# Fitting a minibinder to a short-chain dehydrogenase

How can a small protein cover a surface where greasy side chains lie among charged and polar ones? Burying nonpolar groups generally pays, while burying polar groups without partners costs energy. The target here, a short-chain dehydrogenase sequence from Oxalobacteraceae, poses this problem to an 87-residue minibinder. All structures and binding effects below are computed, not measured.

Target: MNSSLPRKVILIAGASRGAGPDTARQLAQQGHHVVLGARRSHRLQGLVNEIRKAGGSAEWYALDVNQPVEMQAFLAFAEDVHKRVDVVIHN

Starting binder: MAIYLLKIYYYEDGKLKFVVKEITKEEYKEAKKAVKELNALDVLEVLIEGSKQLVEKNPIFKKAGKGIRKDAKIIGVGVTSTEDKDN

A model of the two together, with the target as the first chain:
């Protein structure tokens, strides 16, 4: 009987490079929902599939963080759909 | 010609907001180092507290965050450059 830990909603900008994929896997493994934002969102589909096969929760979102309107839309999407944003990670 | 941006994400009065400030290349180099060191820590509570510490204590982030109320909840920071191919 595991106590449920509070699930967080984590946005990762630039999730396709560097430590982004490992960060996404680790946070999803901890039970958090991870929204992966990057310009090359098609690369993220494989990572999302991998996380979901492992029992985790993830999705991707096409995002250019250098466009403030797109970043504003990304934040609004996450809050509208998930009702919370707990952490924004820039990779 | 590259543009360098600094961003702070926060909740203020229950509303999710962010600031975007253009910074110099030298400021970007310094801020990027700090964000990279913060992001190497894969613990959410540390990431949140570290973001808060940057806005409170790091001169570059502190200057960018001057308009943010003291009771705001900082939930992330970042820097980007138009020279970066991945955002």
């Amino acid at each position: 009987m595991n106590s449920s830990l509070p699930r967080k909603v984590i946005l990762i900008a630039g999730a396709s490079r560097g430590a982004g994929p490992d960060t996404a896997r680790q946070l999803a493994q901890q039970g958090h929902h991870v929204v992966l934002g990057a310009r090359r969102s098609h690369r993220l589909q494989g990572l999302v599939n991998e996380i979901r096969k492992a029992g985790g929760s993830a999705e991707w979102y096409a995002l250019d963080v250098n466009q403030p309107v797109e970043m504003q839309a990304f934040l609004a999407f996450a809050e509208d759909v998930h009702k919370r944003v707990d952490v924004v990670i820039h990779n | 010609m590259a543009i360098y941006l600094l961003k702070i994400y926060y909740y203020e009065d229950g509303k999710l907001k962010f600031v975007v400030k253009e910074i110099t290349k030298e400021e970007y180099k310094e801020a990027k180092k700090a964000v990279k060191e913060l992001n190497a820590l894969d613990v959410l509570e540390v990431l949140i507290e570290g973001s808060k510490q940057l806005v409170e204590k790091n001169p570059i982030f502190k200057k960018a965050g001057k308009g943010i109320r003291k009771d705001a909840k900082i939930i992330g920071v970042g820097v980007t450059s138009t020279e970066d191919k991945d955002n």

Each variant makes substitutions in the incumbent, the best binder so far, and is compared with it.

## The first strand and the helical face

Problem: Binder Lys7, on the first strand, touches target His90 and hydrogen-bonds to the backbone of target Val65. In what direction, if any, would Lys7→Trp move predicted binding?

Solution: Sharply upward. Tryptophan gives up the hydrogen bond but lies against target Pro68, Met71 and His90. Its broad ring probably suits this largely nonpolar patch. The variant becomes the incumbent.

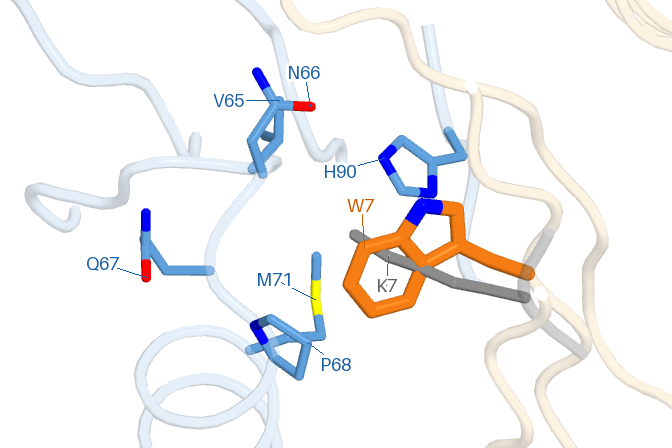
Lys7→Trp, with the old side chain gray, the new one orange, and target residues including Val65, Pro68, Met71 and His90 blue. Only one of the repeated predictions is pictured each time, with dashes for its possible hydrogen bonds; some don't hold up in repeat predictions, and the text doesn't count them.

Problem: Binder Ile48, on the second helix, rests on target Val87. Is the Ile48→Val variant predicted to bind worse than the incumbent?

Solution: No, they're comparable. Valine only grazes target Asp86 and Val87, so the missing carbon seems to matter little. Ile48 stays.

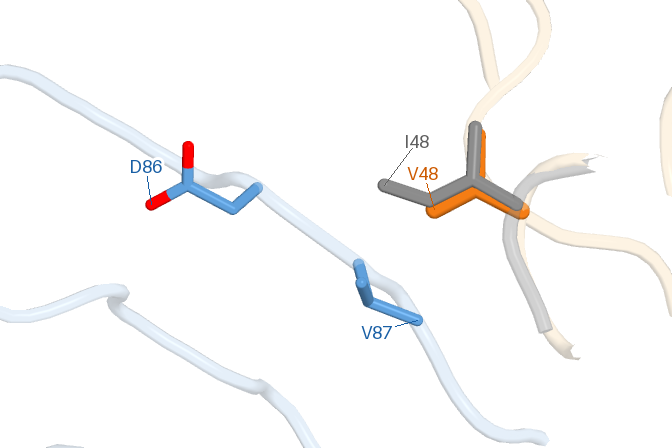
Ile48→Val beside target Asp86 and Val87.

Problem: Binder Asp42, in a loop, touches target Gln26, and its backbone hydrogen-bonds to target Gln30. Does Asp42→Val give better predicted affinity?

Solution: Yes, better affinity. Valine keeps both contacts and reaches target Leu27, plausibly a better neighbour for a hydrocarbon than for a carboxylate. Although binder Asn39 loses its hydrogen bond to the target backbone, Val42 is carried forward.

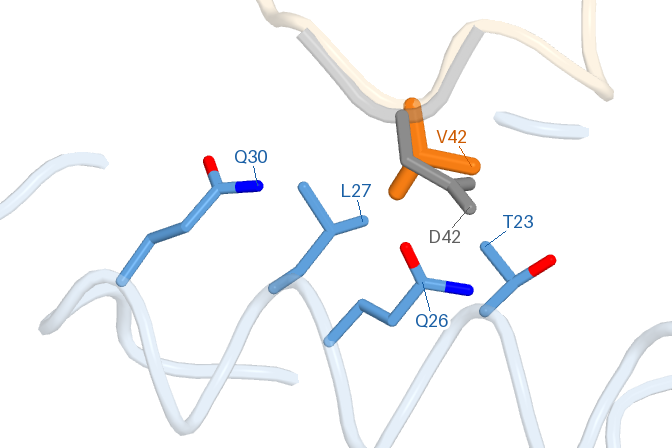
Asp42→Val with target Thr23, Gln26, Leu27 and Gln30.

Problem: Binder Leu44, early in the second helix, contacts target Lys8, Ile10, Leu27, His32 and Val87. Which way, if any, would Leu44→Pro move modelled binding?

Solution: It stays about level. Proline loses target Ile10 and Val87, while binder Glu45 gains a salt bridge to target Lys8, perhaps compensating. The incumbent stands.

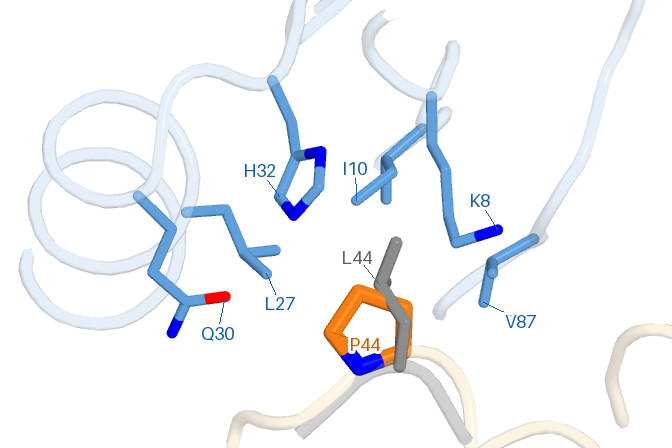
Leu44→Pro among target Lys8, Ile10, Leu27, His32 and Val87.

## The third strand and the tail

Problem: Binder Ile75, on the third strand, touches target Val85 and Asp86 and pairs backbones with target Val88. Is the Ile75→Val variant expected to bind worse?

Solution: No, about the same. Valine loses target Val85 but preserves the backbone pairing, which may matter more. Ile75 remains.

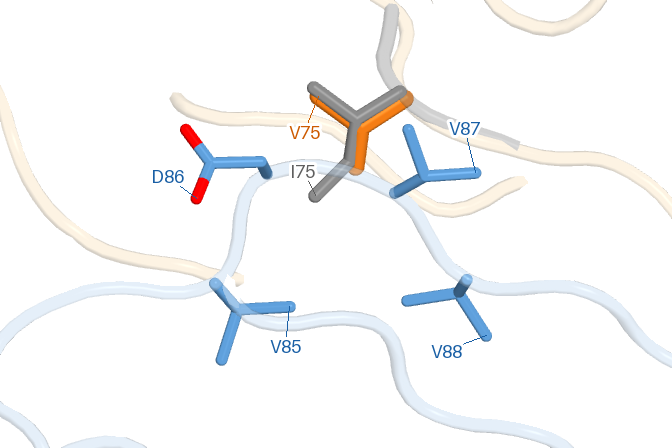
Ile75→Val alongside target Val85 through Val88.

Problem: The binder's terminal Asn87 leans on target Arg39 and hydrogen-bonds to its backbone. Does Asn87→Asp improve computed affinity?

Solution: No, affinity is about equal. Despite its negative charge, aspartate leaves the arginine for target Val65, suggesting an adaptable tail. It is not kept.

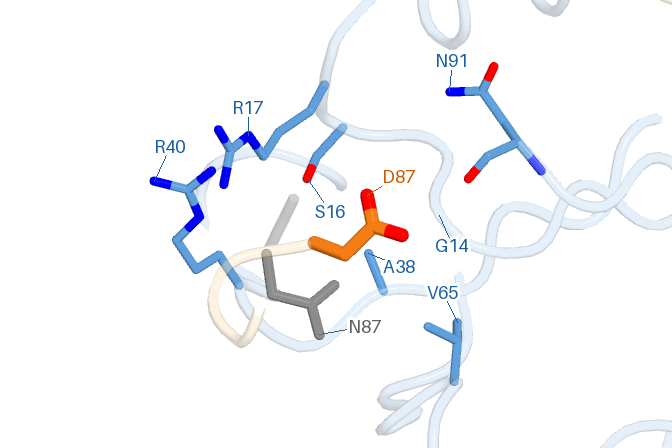
Binder Asn87→Asp near target Arg17, Ala38, Arg40 and Val65.

Problem: Binder Ser81, on the third strand, hydrogen-bonds through its backbone to target Asn66. Where would Ser81→Val move predicted binding?

Solution: Essentially nowhere. The bond persists, presumably because it needs no particular side chain. Ser81 stays.

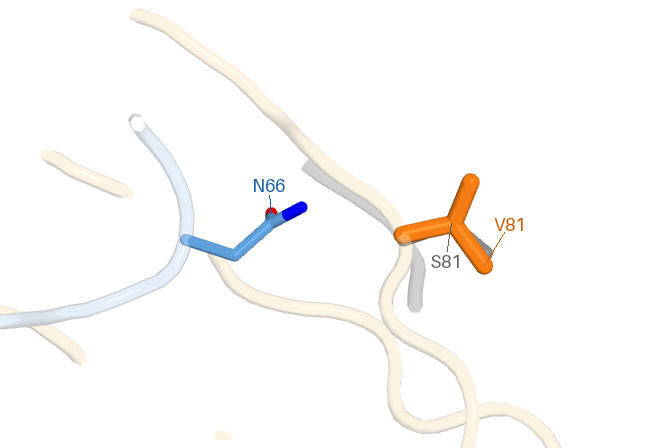
Ser81→Val next to target Asn66.

Problem: In the binder's tail, Asp86 touches target Arg17. Is the Asp86→Glu variant predicted to bind worse than the incumbent?

Solution: No, they're comparable. Glutamate offers the same charge and touches the same arginine, so its extra length apparently adds little. The incumbent is unchanged.

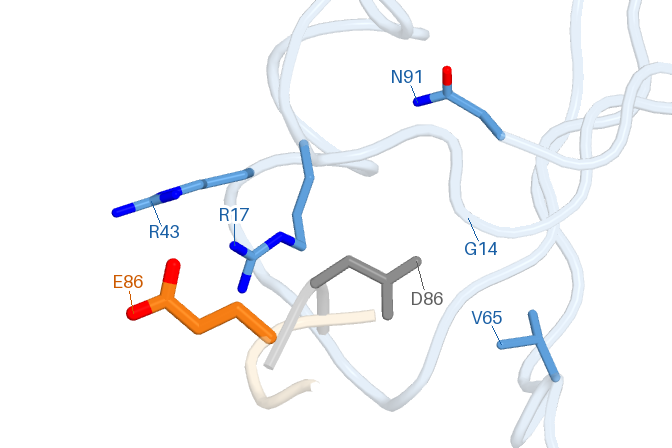
Binder Asp86→Glu with target Arg17, Arg43 and Val65.

## The sheet and the second helix

Problem: Binder Trp7 contacts target Asn66, Pro68, Met71 and His90, while binder Gly76, on the third strand, skims target Val88. Do Trp7→His and Gly76→Met together give better predicted affinity?

Solution: No, far poorer affinity. Histidine scarcely reaches target Pro68. Methionine settles against target Met71, Val88 and His90, while binder Tyr9 and Tyr11 each lose a hydrogen bond. The smaller ring may uncover the patch, or methionine may crowd the sheet, but their effects cannot be separated. Neither is kept.

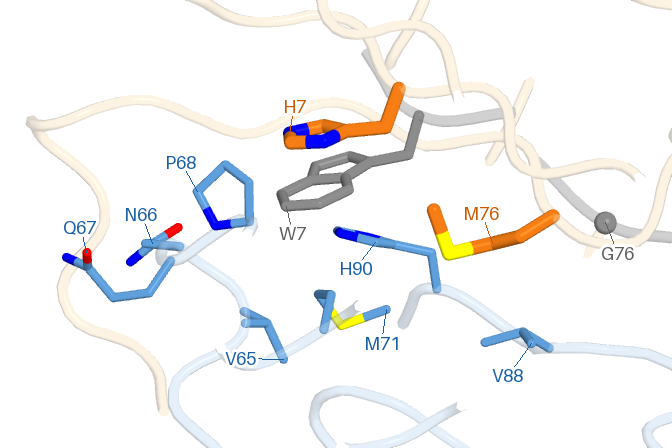
Trp7→His and Gly76→Met facing target Pro68, Met71, Val88 and His90.

Problem: Binder Leu44 sits in the patch around target Ile10, Leu27 and Val87. Binder Thr80, on the third strand, hydrogen-bonds to target Asn66 and touches target His90. In what direction, if any, would Leu44→Pro with Thr80→Asn move computed binding?

Solution: Upward. Asparagine hydrogen-bonds to both target Asn66 and His90, while proline keeps leucine's partners except target Val87. Binder Asn39 also regains its bond to the target backbone, and binder Asp86 forms a salt bridge with target Arg40. Since proline alone makes little difference, the gain probably depends on asparagine, whose amide can both donate and accept hydrogen bonds, though the two may cooperate. Both enter the incumbent.

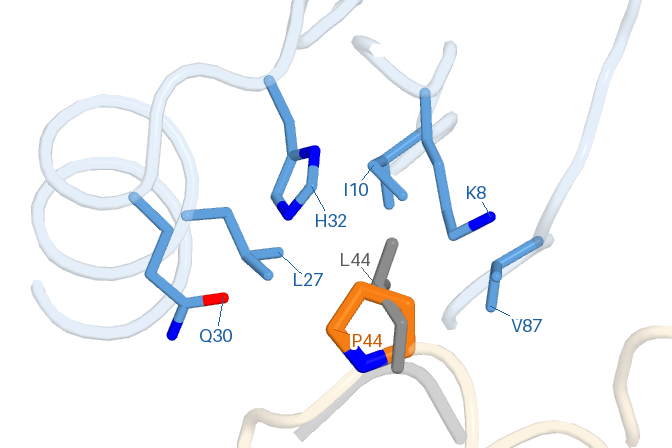
Leu44→Pro with target Lys8, Ile10, Leu27, His32 and Val87.

Problem: Binder Gly78, on the third strand, just brushes target His90. Is the Gly78→Val variant expected to bind worse than the incumbent?

Solution: Yes, far worse. Valine presses on target His90, but binder Trp7 loses contact with that histidine, binder Tyr9 loses its hydrogen bond to it, and binder Phe18 leaves target Met71. Glycine likely leaves the room these neighbours need, and it stays.

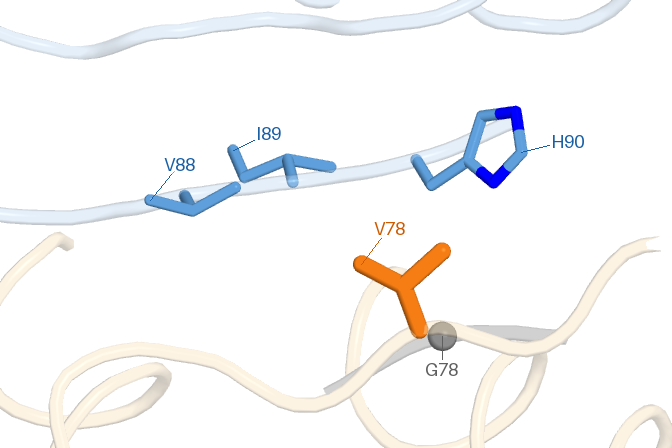
Gly78→Val opposite target Val88, Ile89 and His90.

## Loops and strand positions around the interface

Problem: Binder Gly67, in a loop, has no lasting contact with the target. Does Gly67→Asp give better modelled affinity?

Solution: No, about equal affinity. Aspartate finds no steady partner either, which probably explains the result. Gly67 remains.

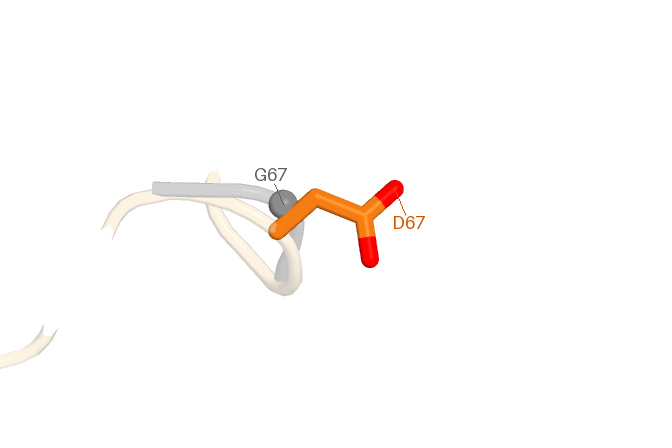
Gly67→Asp, with no target residue near enough to draw.

Problem: Binder Ile75 lies against target Val85 and Asp86, its backbone bonded to target Val88. Which way, if any, would Ile75→Glu shift predicted binding?

Solution: It stays roughly put. Glutamate sheds the side-chain packing but retains the backbone bond. As with valine, strand pairing appears to be this position's main contribution. The incumbent stands.

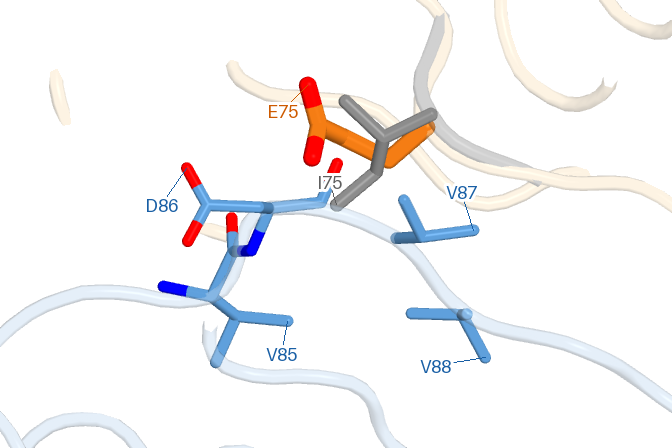
Ile75→Glu alongside target Val85 through Val88.

Problem: Binder Leu5, on the first strand, lightly touches target Val65 and Asn66. Is the Leu5→Ile variant computed to bind worse?

Solution: No, they're comparable. Isoleucine only grazes target Asn66, so the position seems too peripheral for branching to matter. Leu5 stays.

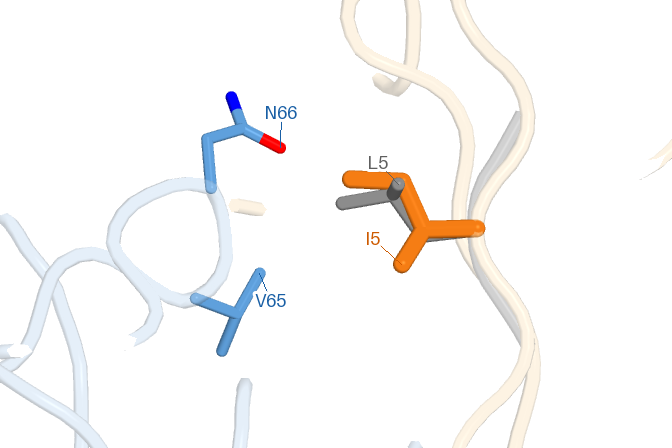
Leu5→Ile near target Val65 and Asn66.

Problem: Binder Val42 nestles against target Thr23, Gln26 and Leu27, while binder Val79, on the third strand, hardly reaches target His90. Do Val42→Thr and Val79→Leu improve predicted affinity?

Solution: No, it is about equal. Threonine, shaped like valine, keeps those contacts and adds a hydrogen bond to target Gln26, while leucine remains marginal. The new bond may merely repay the cost of removing a hydroxyl from water, although neither substitution is tested alone. Neither is adopted.

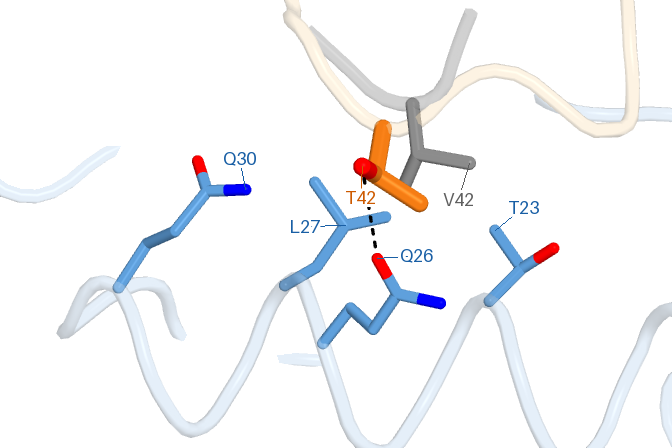
Val42→Thr with target Thr23, Gln26, Leu27 and Gln30.

Problem: Binder Tyr11, on the first strand, rests on target Glu79 and hydrogen-bonds to it and to the backbone of target Val85. In what direction, if any, would Tyr11→Val move expected binding?

Solution: No clear direction. Valine makes no steady contact with the target, so the contacts do not explain the level result. Tyr11 remains.

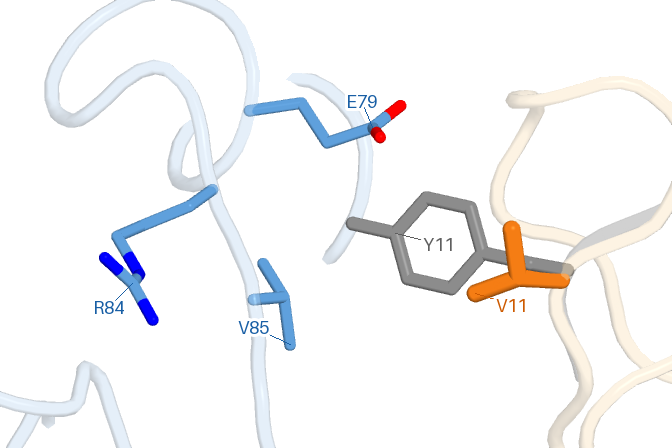
Tyr11→Val beside target Glu79, Arg84 and Val85.

## The whole interface

The best design overall carries Lys7→Trp, Asp42→Val, Leu44→Pro and Thr80→Asn. It is predicted to bind far better than the start, and its interface is modelled with confidence.

Final binder: MAIYLLWIYYYEDGKLKFVVKEITKEEYKEAKKAVKELNALVVPEVLIEGSKQLVEKNPIFKKAGKGIRKDAKIIGVGVNSTEDKDN

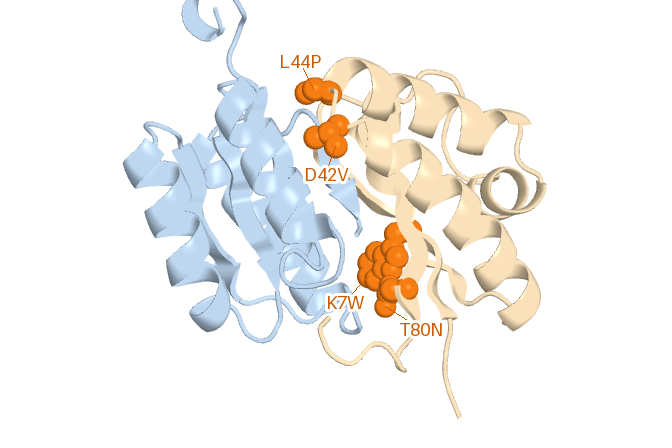
The final complex, with the target pale blue, the binder pale orange, and side chains that differ from the start as orange spheres.

What does this target want from a binder? The predictions favor a large aromatic at binder position 7, covering target Pro68, Met71 and His90, and a compact, uncharged side chain at binder position 42, against target Leu27. They also favor asparagine at binder position 80, tested only alongside Pro44, bridging target Asn66 and His90.

Binder Tyr9, Leu16 and Phe18 pack around target Leu75, and binder Leu47 meets target Val87 and Ile89, though no variant replaces them. Binder position 75 pairs backbones with the target and tolerates different side chains, and the substitutions tried in the tail change little.

The predictions disfavor bulk in place of binder Gly78, as well as the combination of a smaller ring at position 7 with methionine at 76. In both cases, a new side chain gains contact with the target while neighbouring aromatic residues lose theirs.